Let's start with a glutamate, the only acidic residue at our site. It sits where a largely hydrophobic helix face gives way to a glycine-rich loop, on a RelE/ParE family toxin from a type II toxin-antitoxin system of Actinomycetes.

Here is that target: MHDVVYFRRPDSGVMPGRDYLKTLPTKVRATMVACLMAVAEAPPKRFAGGGYWEAMHGEMTGWFEVRVDGKDRMHHRLFCRLDYEAKGHDKPLLVVIAGMSKPFRTRFATSDYASVRELGEEYYAQNPRSIG

Our binder begins as this nanobody: EVQLVESGGGLVQAGGSLRLSCAASGSGFTTIFSRWYRQAPGKQRELVASIFSDGISYYVDSVKGRFTISRDNAENTLYLQMNSLKPEDTAVYYCWDFILGDGYYEYWGQGTQVTVSS

Here is the predicted structure of the unmutated complex.
């Protein structure tokens, strides 16, 4: 069983994943929260997610995403890492790093994914981790 | 306030079937995610199956292919169809709902006994 945690940027105190969730339509946010709970208990690498939880590939290898589509014709994505090396934690962590939304039938830009990876690097740059 | 009431438990021969129901009462809520758990004597409560409101479901390996979780959103009722029952399926079965109202809430049912005899 993993603990669900949110990355907190050390310098600003901003929590990009948590703050993103607050911008979502209420049912979409509730579904994201339910998915995180389900995945953390399964555990994450064994969750056969029906499209709600997917391992990412290519430049995003080692990342996972929560995927929820809303009635607003938007793809909503939450980008996560699995952390087995966080000091001060007995359980492995399901870390919510950031989230983004896009209209159906569009793609995130390469720079959007690069920005997510940069936030991930900030998370891993210190141990104990910066968590909110 | 939401109340969950399980029914459909009982005594059944190995290889038989049972259908569990869990009726949710109350108003002003949306069920997001539902689960069945079970607890055998002397063991910890364990997950059996899960279902999202859109029907996407997940099963633990020991019941996959034998059990089917389903939900009637209009009746606010969760089901577990249990086929090819084995003595090791003997347990108290609990339903659990994750509900959106004016906040997020989780509710448990009281449990229903399932006993599978050889």
């Amino acid at each position: 069983m993993h603990d669900v945690v949110y990355f907190r940027r050390p310098d600003s105190g901003v929590m990009p994943g948590r703050d993103y969730l607050k911008t979502l339509p209420t049912k979409v946010r509730a579904t994201m929260v339910a998915c995180l709970m389900a995945v953390a208990e399964a555990p994450p690498k064994r969750f056969a997610g029906g499209g709600y939880w997917e391992a990412m590939h290519g430049e995003m290898t080692g990342w996972f995403e929560v995927r929820v589509d809303g009635k607003d014709r938007m793809h909503h994505r939450l980008f996560c890492r699995l952390d087995y090396e966080a000091k001060g934690h007995d359980k492995p962590l399901l870390v919510v790093i950031a989230g983004m939304s896009k209209p159906f039938r569009t793609r995130f830009a390469t720079s959007d994914y690069a920005s997510v990876r940069e936030l991930g690097e900030e998370y891993y740059a210190q141990n104990p981790r910066s968590i909110g | 306030e939401v109340q969950l009431v399980e029914s459909g438990g009982g005594l059944v021969q190995a290889g038989g079937s049972l259908r569990l129901s869990c009726a949710a009462s109350g108003s002003g809520f949306t069920t997001i995610f539902s689960r069945w758990y079970r607890q055998a004597p002397g063991k910890q409560r364990e997950l059996v199956a899960s279902i999202f409101s859109d029907g996407i479901s997940y099963y633990v390996d020991s019941v996959k292919g034998r059990f089917t979780i389903s939900r009637d959103n209009a009746e606010n009722t969760l089901y577990l169809q249990m086929n090819s029952l084995k003595p090791e399926d003997t347990a108290v079965y609990y339903c659990w709902d994750f509900i959106l109202g004016d906040g997020y809430y989780e509710y448990w049912g009281q449990g229903t006994q399932v006993t599978v005899s050889s």

Numbering runs sequentially along each chain, not by an antibody scheme. Every structure here is predicted, and every change in binding is computed rather than measured.

At the outset, the binder's CDR1 lies against the helix, with R35 forming a salt bridge to our glutamate, target E41. CDR3 also covers the helix, while CDR2 reaches the loop. Each trial is compared with the best design so far, the baseline, and only improvements are carried forward.

We begin with I32K in CDR1, and computed binding goes down sharply. The isoleucine rests against target K27, A30 and T31, whereas the lysine variant has no reliable placement. In this setting, trading a compact hydrophobic group for a charge near K27 may be costly.

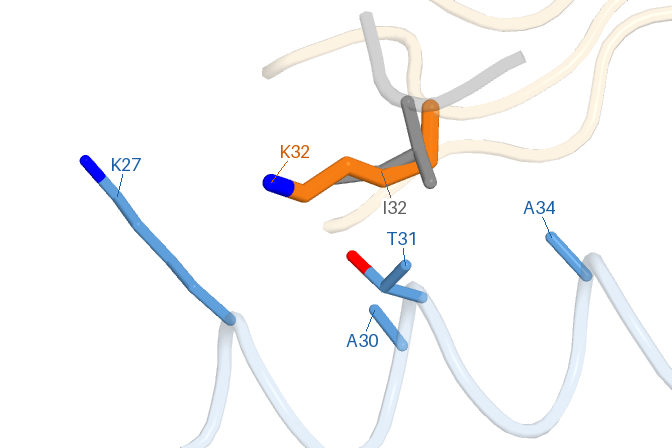
I32K beside target K27, A30, T31 and A34, with the old side chain gray, the new one orange and the target's residues blue. Here and below, any dashes link polar atoms that lie close in one sampled model; the text follows the consensus of the predictions, so the two can differ.

Next, T30S+F33L+S57T is predicted to bind more weakly, and its pose is uncertain. Of the original residues, only F33 is firmly engaged, covering target A34 and A38. Losing that ring is a plausible cause, though the trial doesn't isolate it.

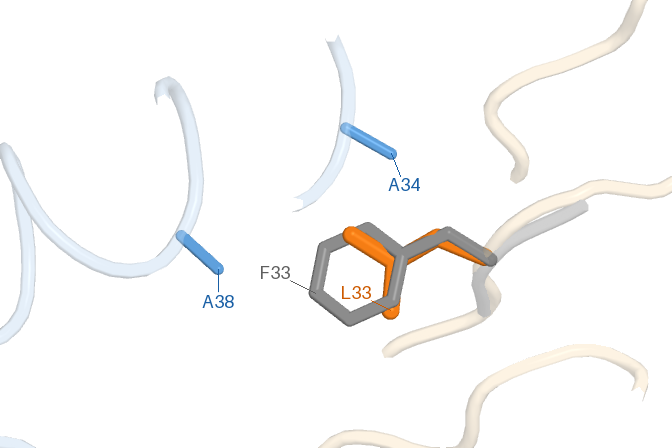
F33L with target A34 and A38.

Back at binder position 32, I32W sends computed binding far down. No dependable pose emerges, so we can only infer that an indole is too bulky for the isoleucine's place against the helix.

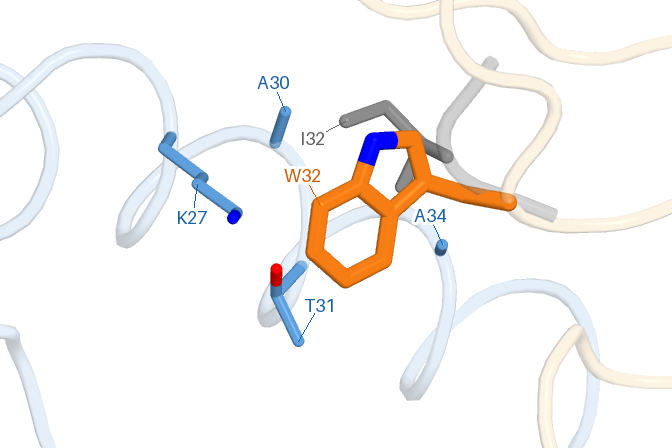
I32W near target K27, A30, T31 and A34.

With F52L in CDR2, the nanobody is predicted to bind more tightly. The phenylalanine touches target A34, C35 and Y52; leucine keeps A34 and meets A38 and F47 instead. Binder I32 leaves target K27, but F33 reaches target M37, and E41 gains packing from binder L47 and a hydrogen bond from S50. The smaller side chain apparently lets the binder resettle. F52L enters the baseline.

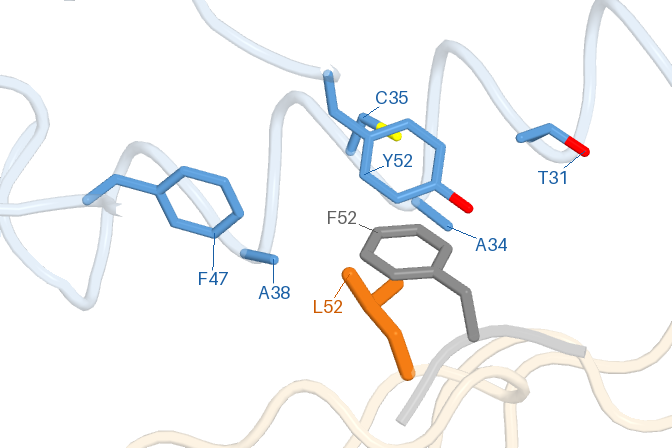
F52L among target A34, C35, A38, F47 and Y52.

Nearby we try D54N, and computed binding goes up. Asparagine still lies against target Y52 but loses the aspartate's hydrogen bond to it, so the contacts don't explain the gain. Perhaps a neutral amide is easier to bury here. We keep it.

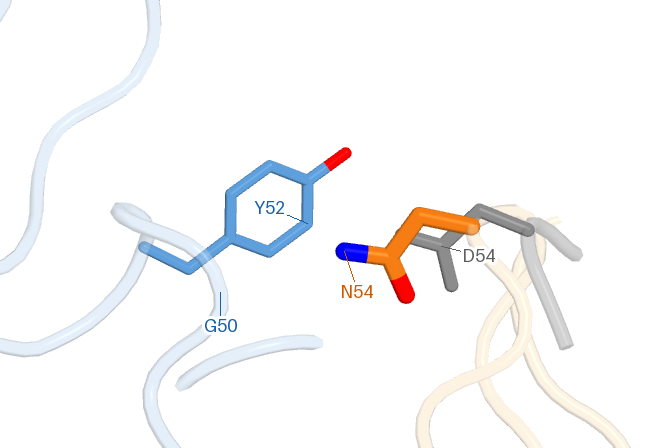
D54N next to target G50 and Y52.

Y58V, further along CDR2, leaves computed binding about level. Valine retains the tyrosine's contacts with target E41 and A42 and adds F47, while binder D61 forms a salt bridge to target R46. The ring seems dispensable, but without a gain Y58 stays.

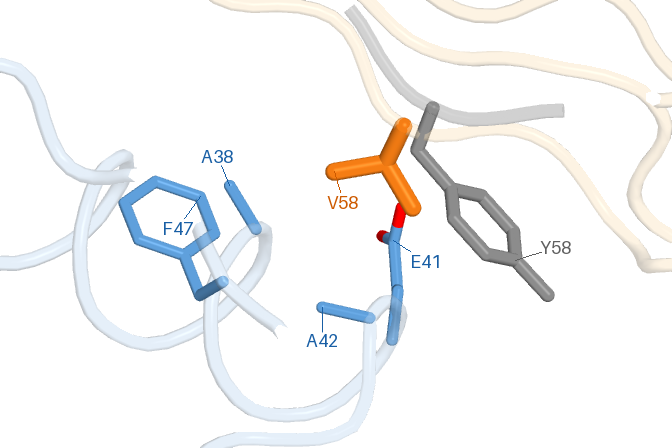
Y58V with target A38, E41, A42 and F47.

I32V+I56L+Y104F alters every CDR and is predicted to bind much more weakly. V32 adds target A34, F104 adds V33, and residue 56 shifts from target F47 to G49. Meanwhile, binder L52 loses F47, and F98 loses target A30 and A34. Together, these conservative substitutions may unseat their neighbours.

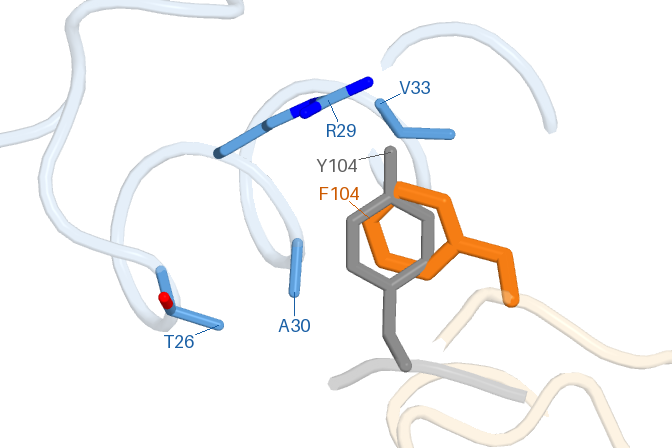
Y104F beside target T26, R29, A30 and V33.

Now take W96I in CDR3: computed binding goes down steeply. The tryptophan leans on target M37, and with isoleucine the complex can't be placed reliably. A broad ring suits methionine's polarizable sulfur, and a short branched chain probably can't replace it.

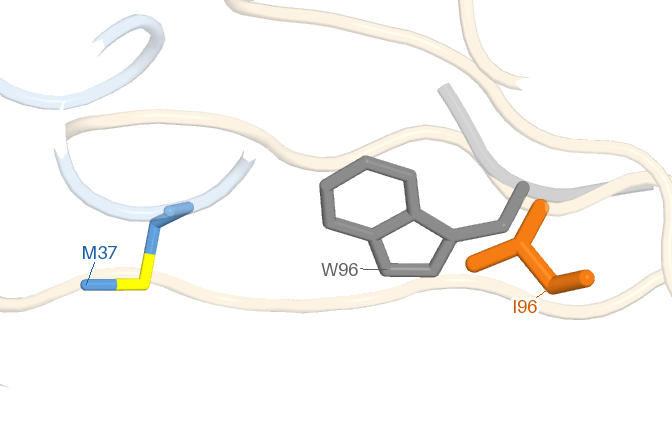
W96I and target M37.

F33Y adds just a hydroxyl to CDR1, and the design is predicted to bind more weakly. The ring still covers target A34, M37 and A38, but binder S50 loses its hydrogen bond to E41. The hydroxyl may disturb the polar arrangement around that glutamate.

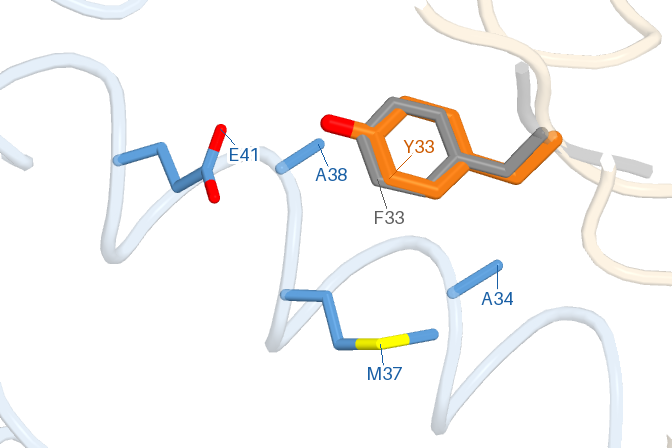
F33Y against target A34, M37, A38 and E41.

With I32K+S53D+I56S, computed binding goes up. K32 keeps the contact with target A30 and adds a hydrogen bond to T31. Position 53, previously without a steady partner, now hydrogen-bonds to target Y52. Where I56 rested on target F47, serine hydrogen-bonds to the backbone of A48, G49 and G50. Glycines leave backbone accessible, which should suit a small polar side chain.

Notice that I32K was harmful alone in the starting design, so its effect may depend on its surroundings. We can't credit any single substitution, and all three join the baseline.

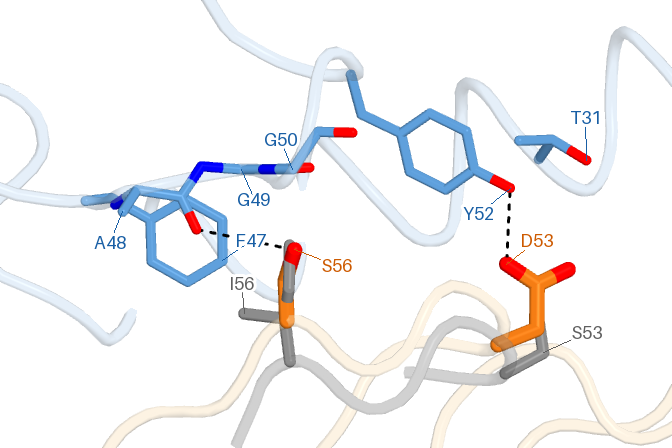
I56S and S53D with target T31, F47, A48, G49, G50 and Y52.

From here, S56R is predicted to bind far more weakly. Arginine bonds to the backbone of target F47 and G49, giving up A48 and G50. Binder N54 and Y104 also lose backbone hydrogen bonds, and binder K64 comes close to target R46. Both bulk and charge repulsion could contribute.

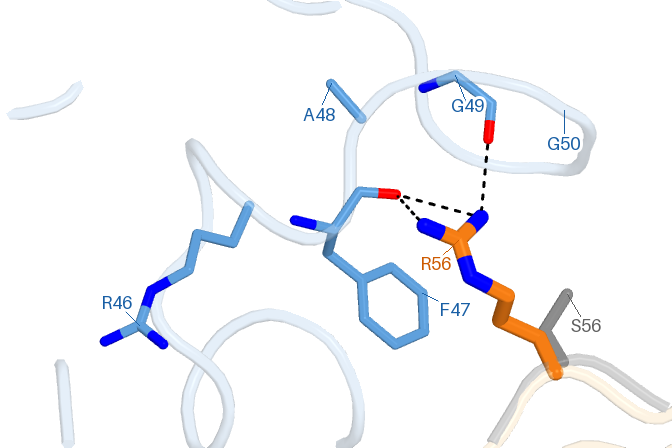
S56R along target R46, F47, A48, G49 and G50.

In CDR3, F98S takes computed binding down a long way. The phenylalanine spans target V33, A34 and M37, and the serine variant has no convincing pose. Serine presumably leaves that hydrophobic patch uncovered.

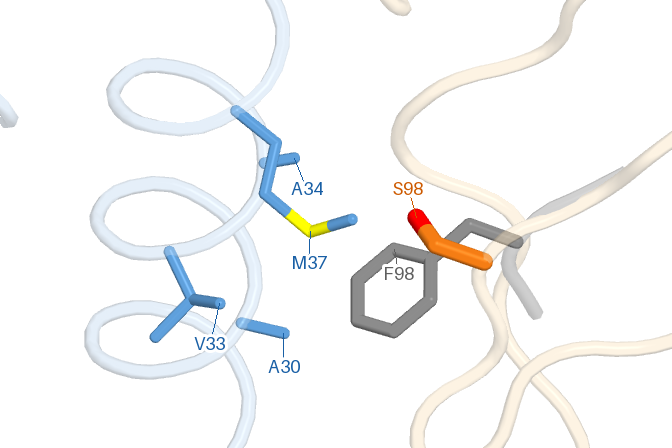
F98S facing target A30, V33, A34 and M37.

Combine F33L+L52F+E106D, and computed binding goes down heavily. L33 lacks the ring's contact with target E41, and D106, like the glutamate before it, has no steady partner. The restored F52 adds target Y52, while binder D53 loses its hydrogen bond to that tyrosine and S56 its bond to G49. Crowding at position 52 would fit the earlier preference for leucine, but the effects can't be separated.

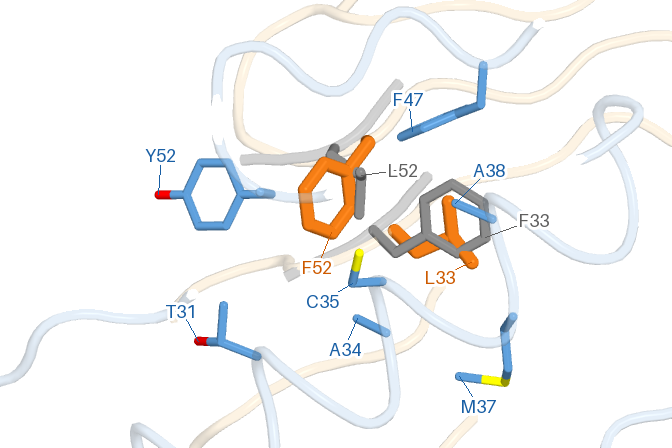
L52F and F33L among target A34, C35, M37, A38, F47 and Y52.

The S56F variant is predicted to bind more weakly. Phenylalanine lies against target A48 and G49, but the serine's hydrogen bonds to the backbone vanish. As with arginine, a large side chain seems a poor substitute for a small hydroxyl beside this loop.

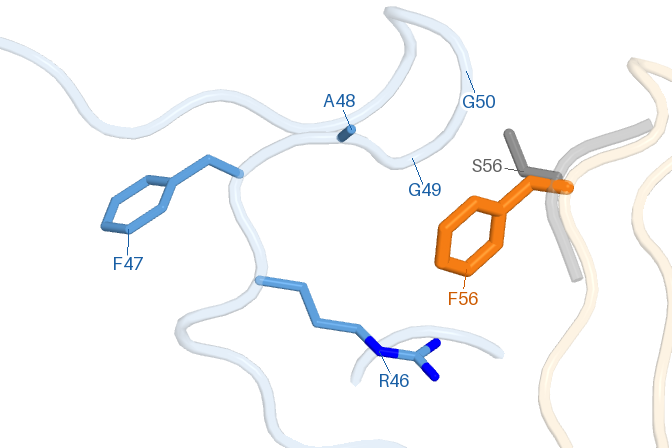
S56F beside target F47, A48, G49 and G50.

For R35N+S57D+L100S, computed binding goes down markedly, and the pose is unresolved. In the baseline, R35 pairs with target E41, L100 covers target T26, K27 and A30, and S57 only grazes target F47. Removing a salt bridge and hydrophobic cover together probably accounts for the drop.

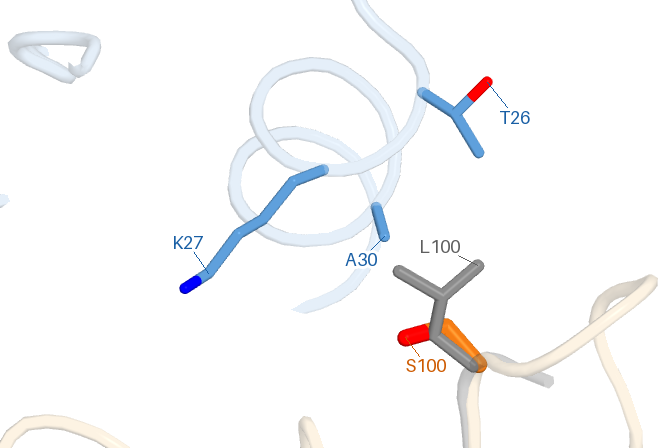
L100S laid onto the baseline's pose, with target T26, K27 and A30.

We turn to F33N+L52M+Y58P, which is predicted to bind much more weakly. The original side chains together cover the target's helix and the start of its loop, including A38, E41 and P43. Without a trustworthy pose, we can only suggest that asparagine sacrifices hydrophobic contact or that proline distorts the binder's backbone.

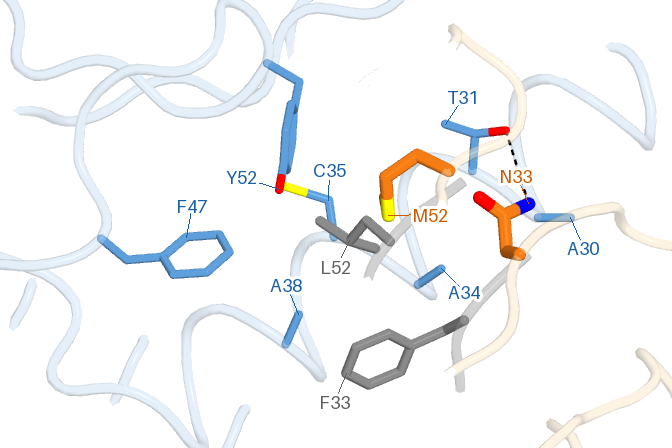
L52M and F33N near target A34, C35, A38, F47 and Y52.

With S50Y+D53S+F98Y, computed binding goes far down, and no clear pose forms. The substitutions replace hydrogen-bond partners of target E41 and Y52 and add a hydroxyl to the ring covering target V33, A34 and M37. Any of these could be responsible.

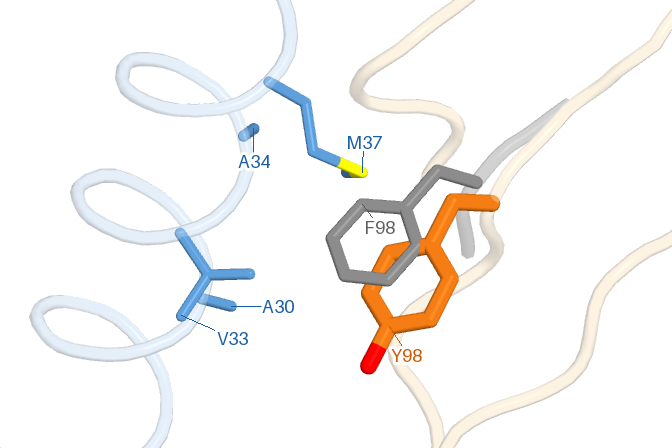
F98Y laid onto the baseline's pose, with target A30, V33, A34 and M37.

Our best design therefore carries I32K+F52L+S53D+D54N+I56S. It has a confidently modelled interface and is predicted to bind far more tightly than the starting nanobody.

Here is its sequence: EVQLVESGGGLVQAGGSLRLSCAASGSGFTTKFSRWYRQAPGKQRELVASILDNGSSYYVDSVKGRFTISRDNAENTLYLQMNSLKPEDTAVYYCWDFILGDGYYEYWGQGTQVTVSS

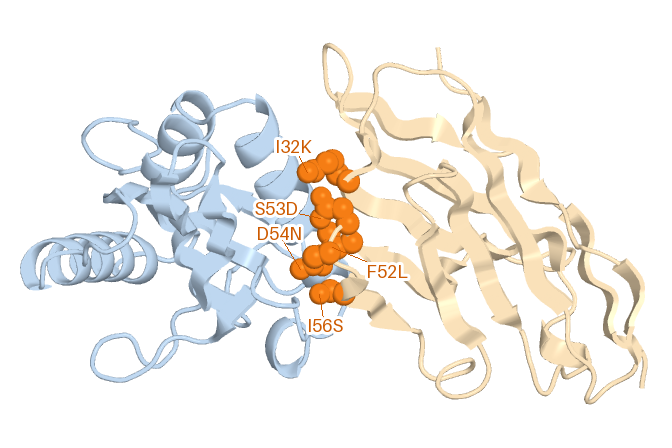
The whole final complex, with the target pale blue, the binder pale orange and side chains that differ from the start as orange spheres.

So what does this target want? On its helix, the predictions favor hydrophobic cover: binder F33, W96 and F98 around target M37, with L100 and Y104 toward the helix's start, and leucine rather than phenylalanine at binder position 52. Target E41 takes a positive charge from binder R35 and a hydrogen bond from S50. At the target's loop, the predictions favor short polar side chains, with binder N54 and S56 bonding to backbone and D53 to target Y52.

They argue against shrinking the aromatics around M37, adding a hydroxyl at binder position 33, or putting bulk at 56. Position 58 accepts valine as well as tyrosine. Position 32 needs care: tryptophan fares badly, and lysine appears in an improved design only alongside a remodelled CDR2.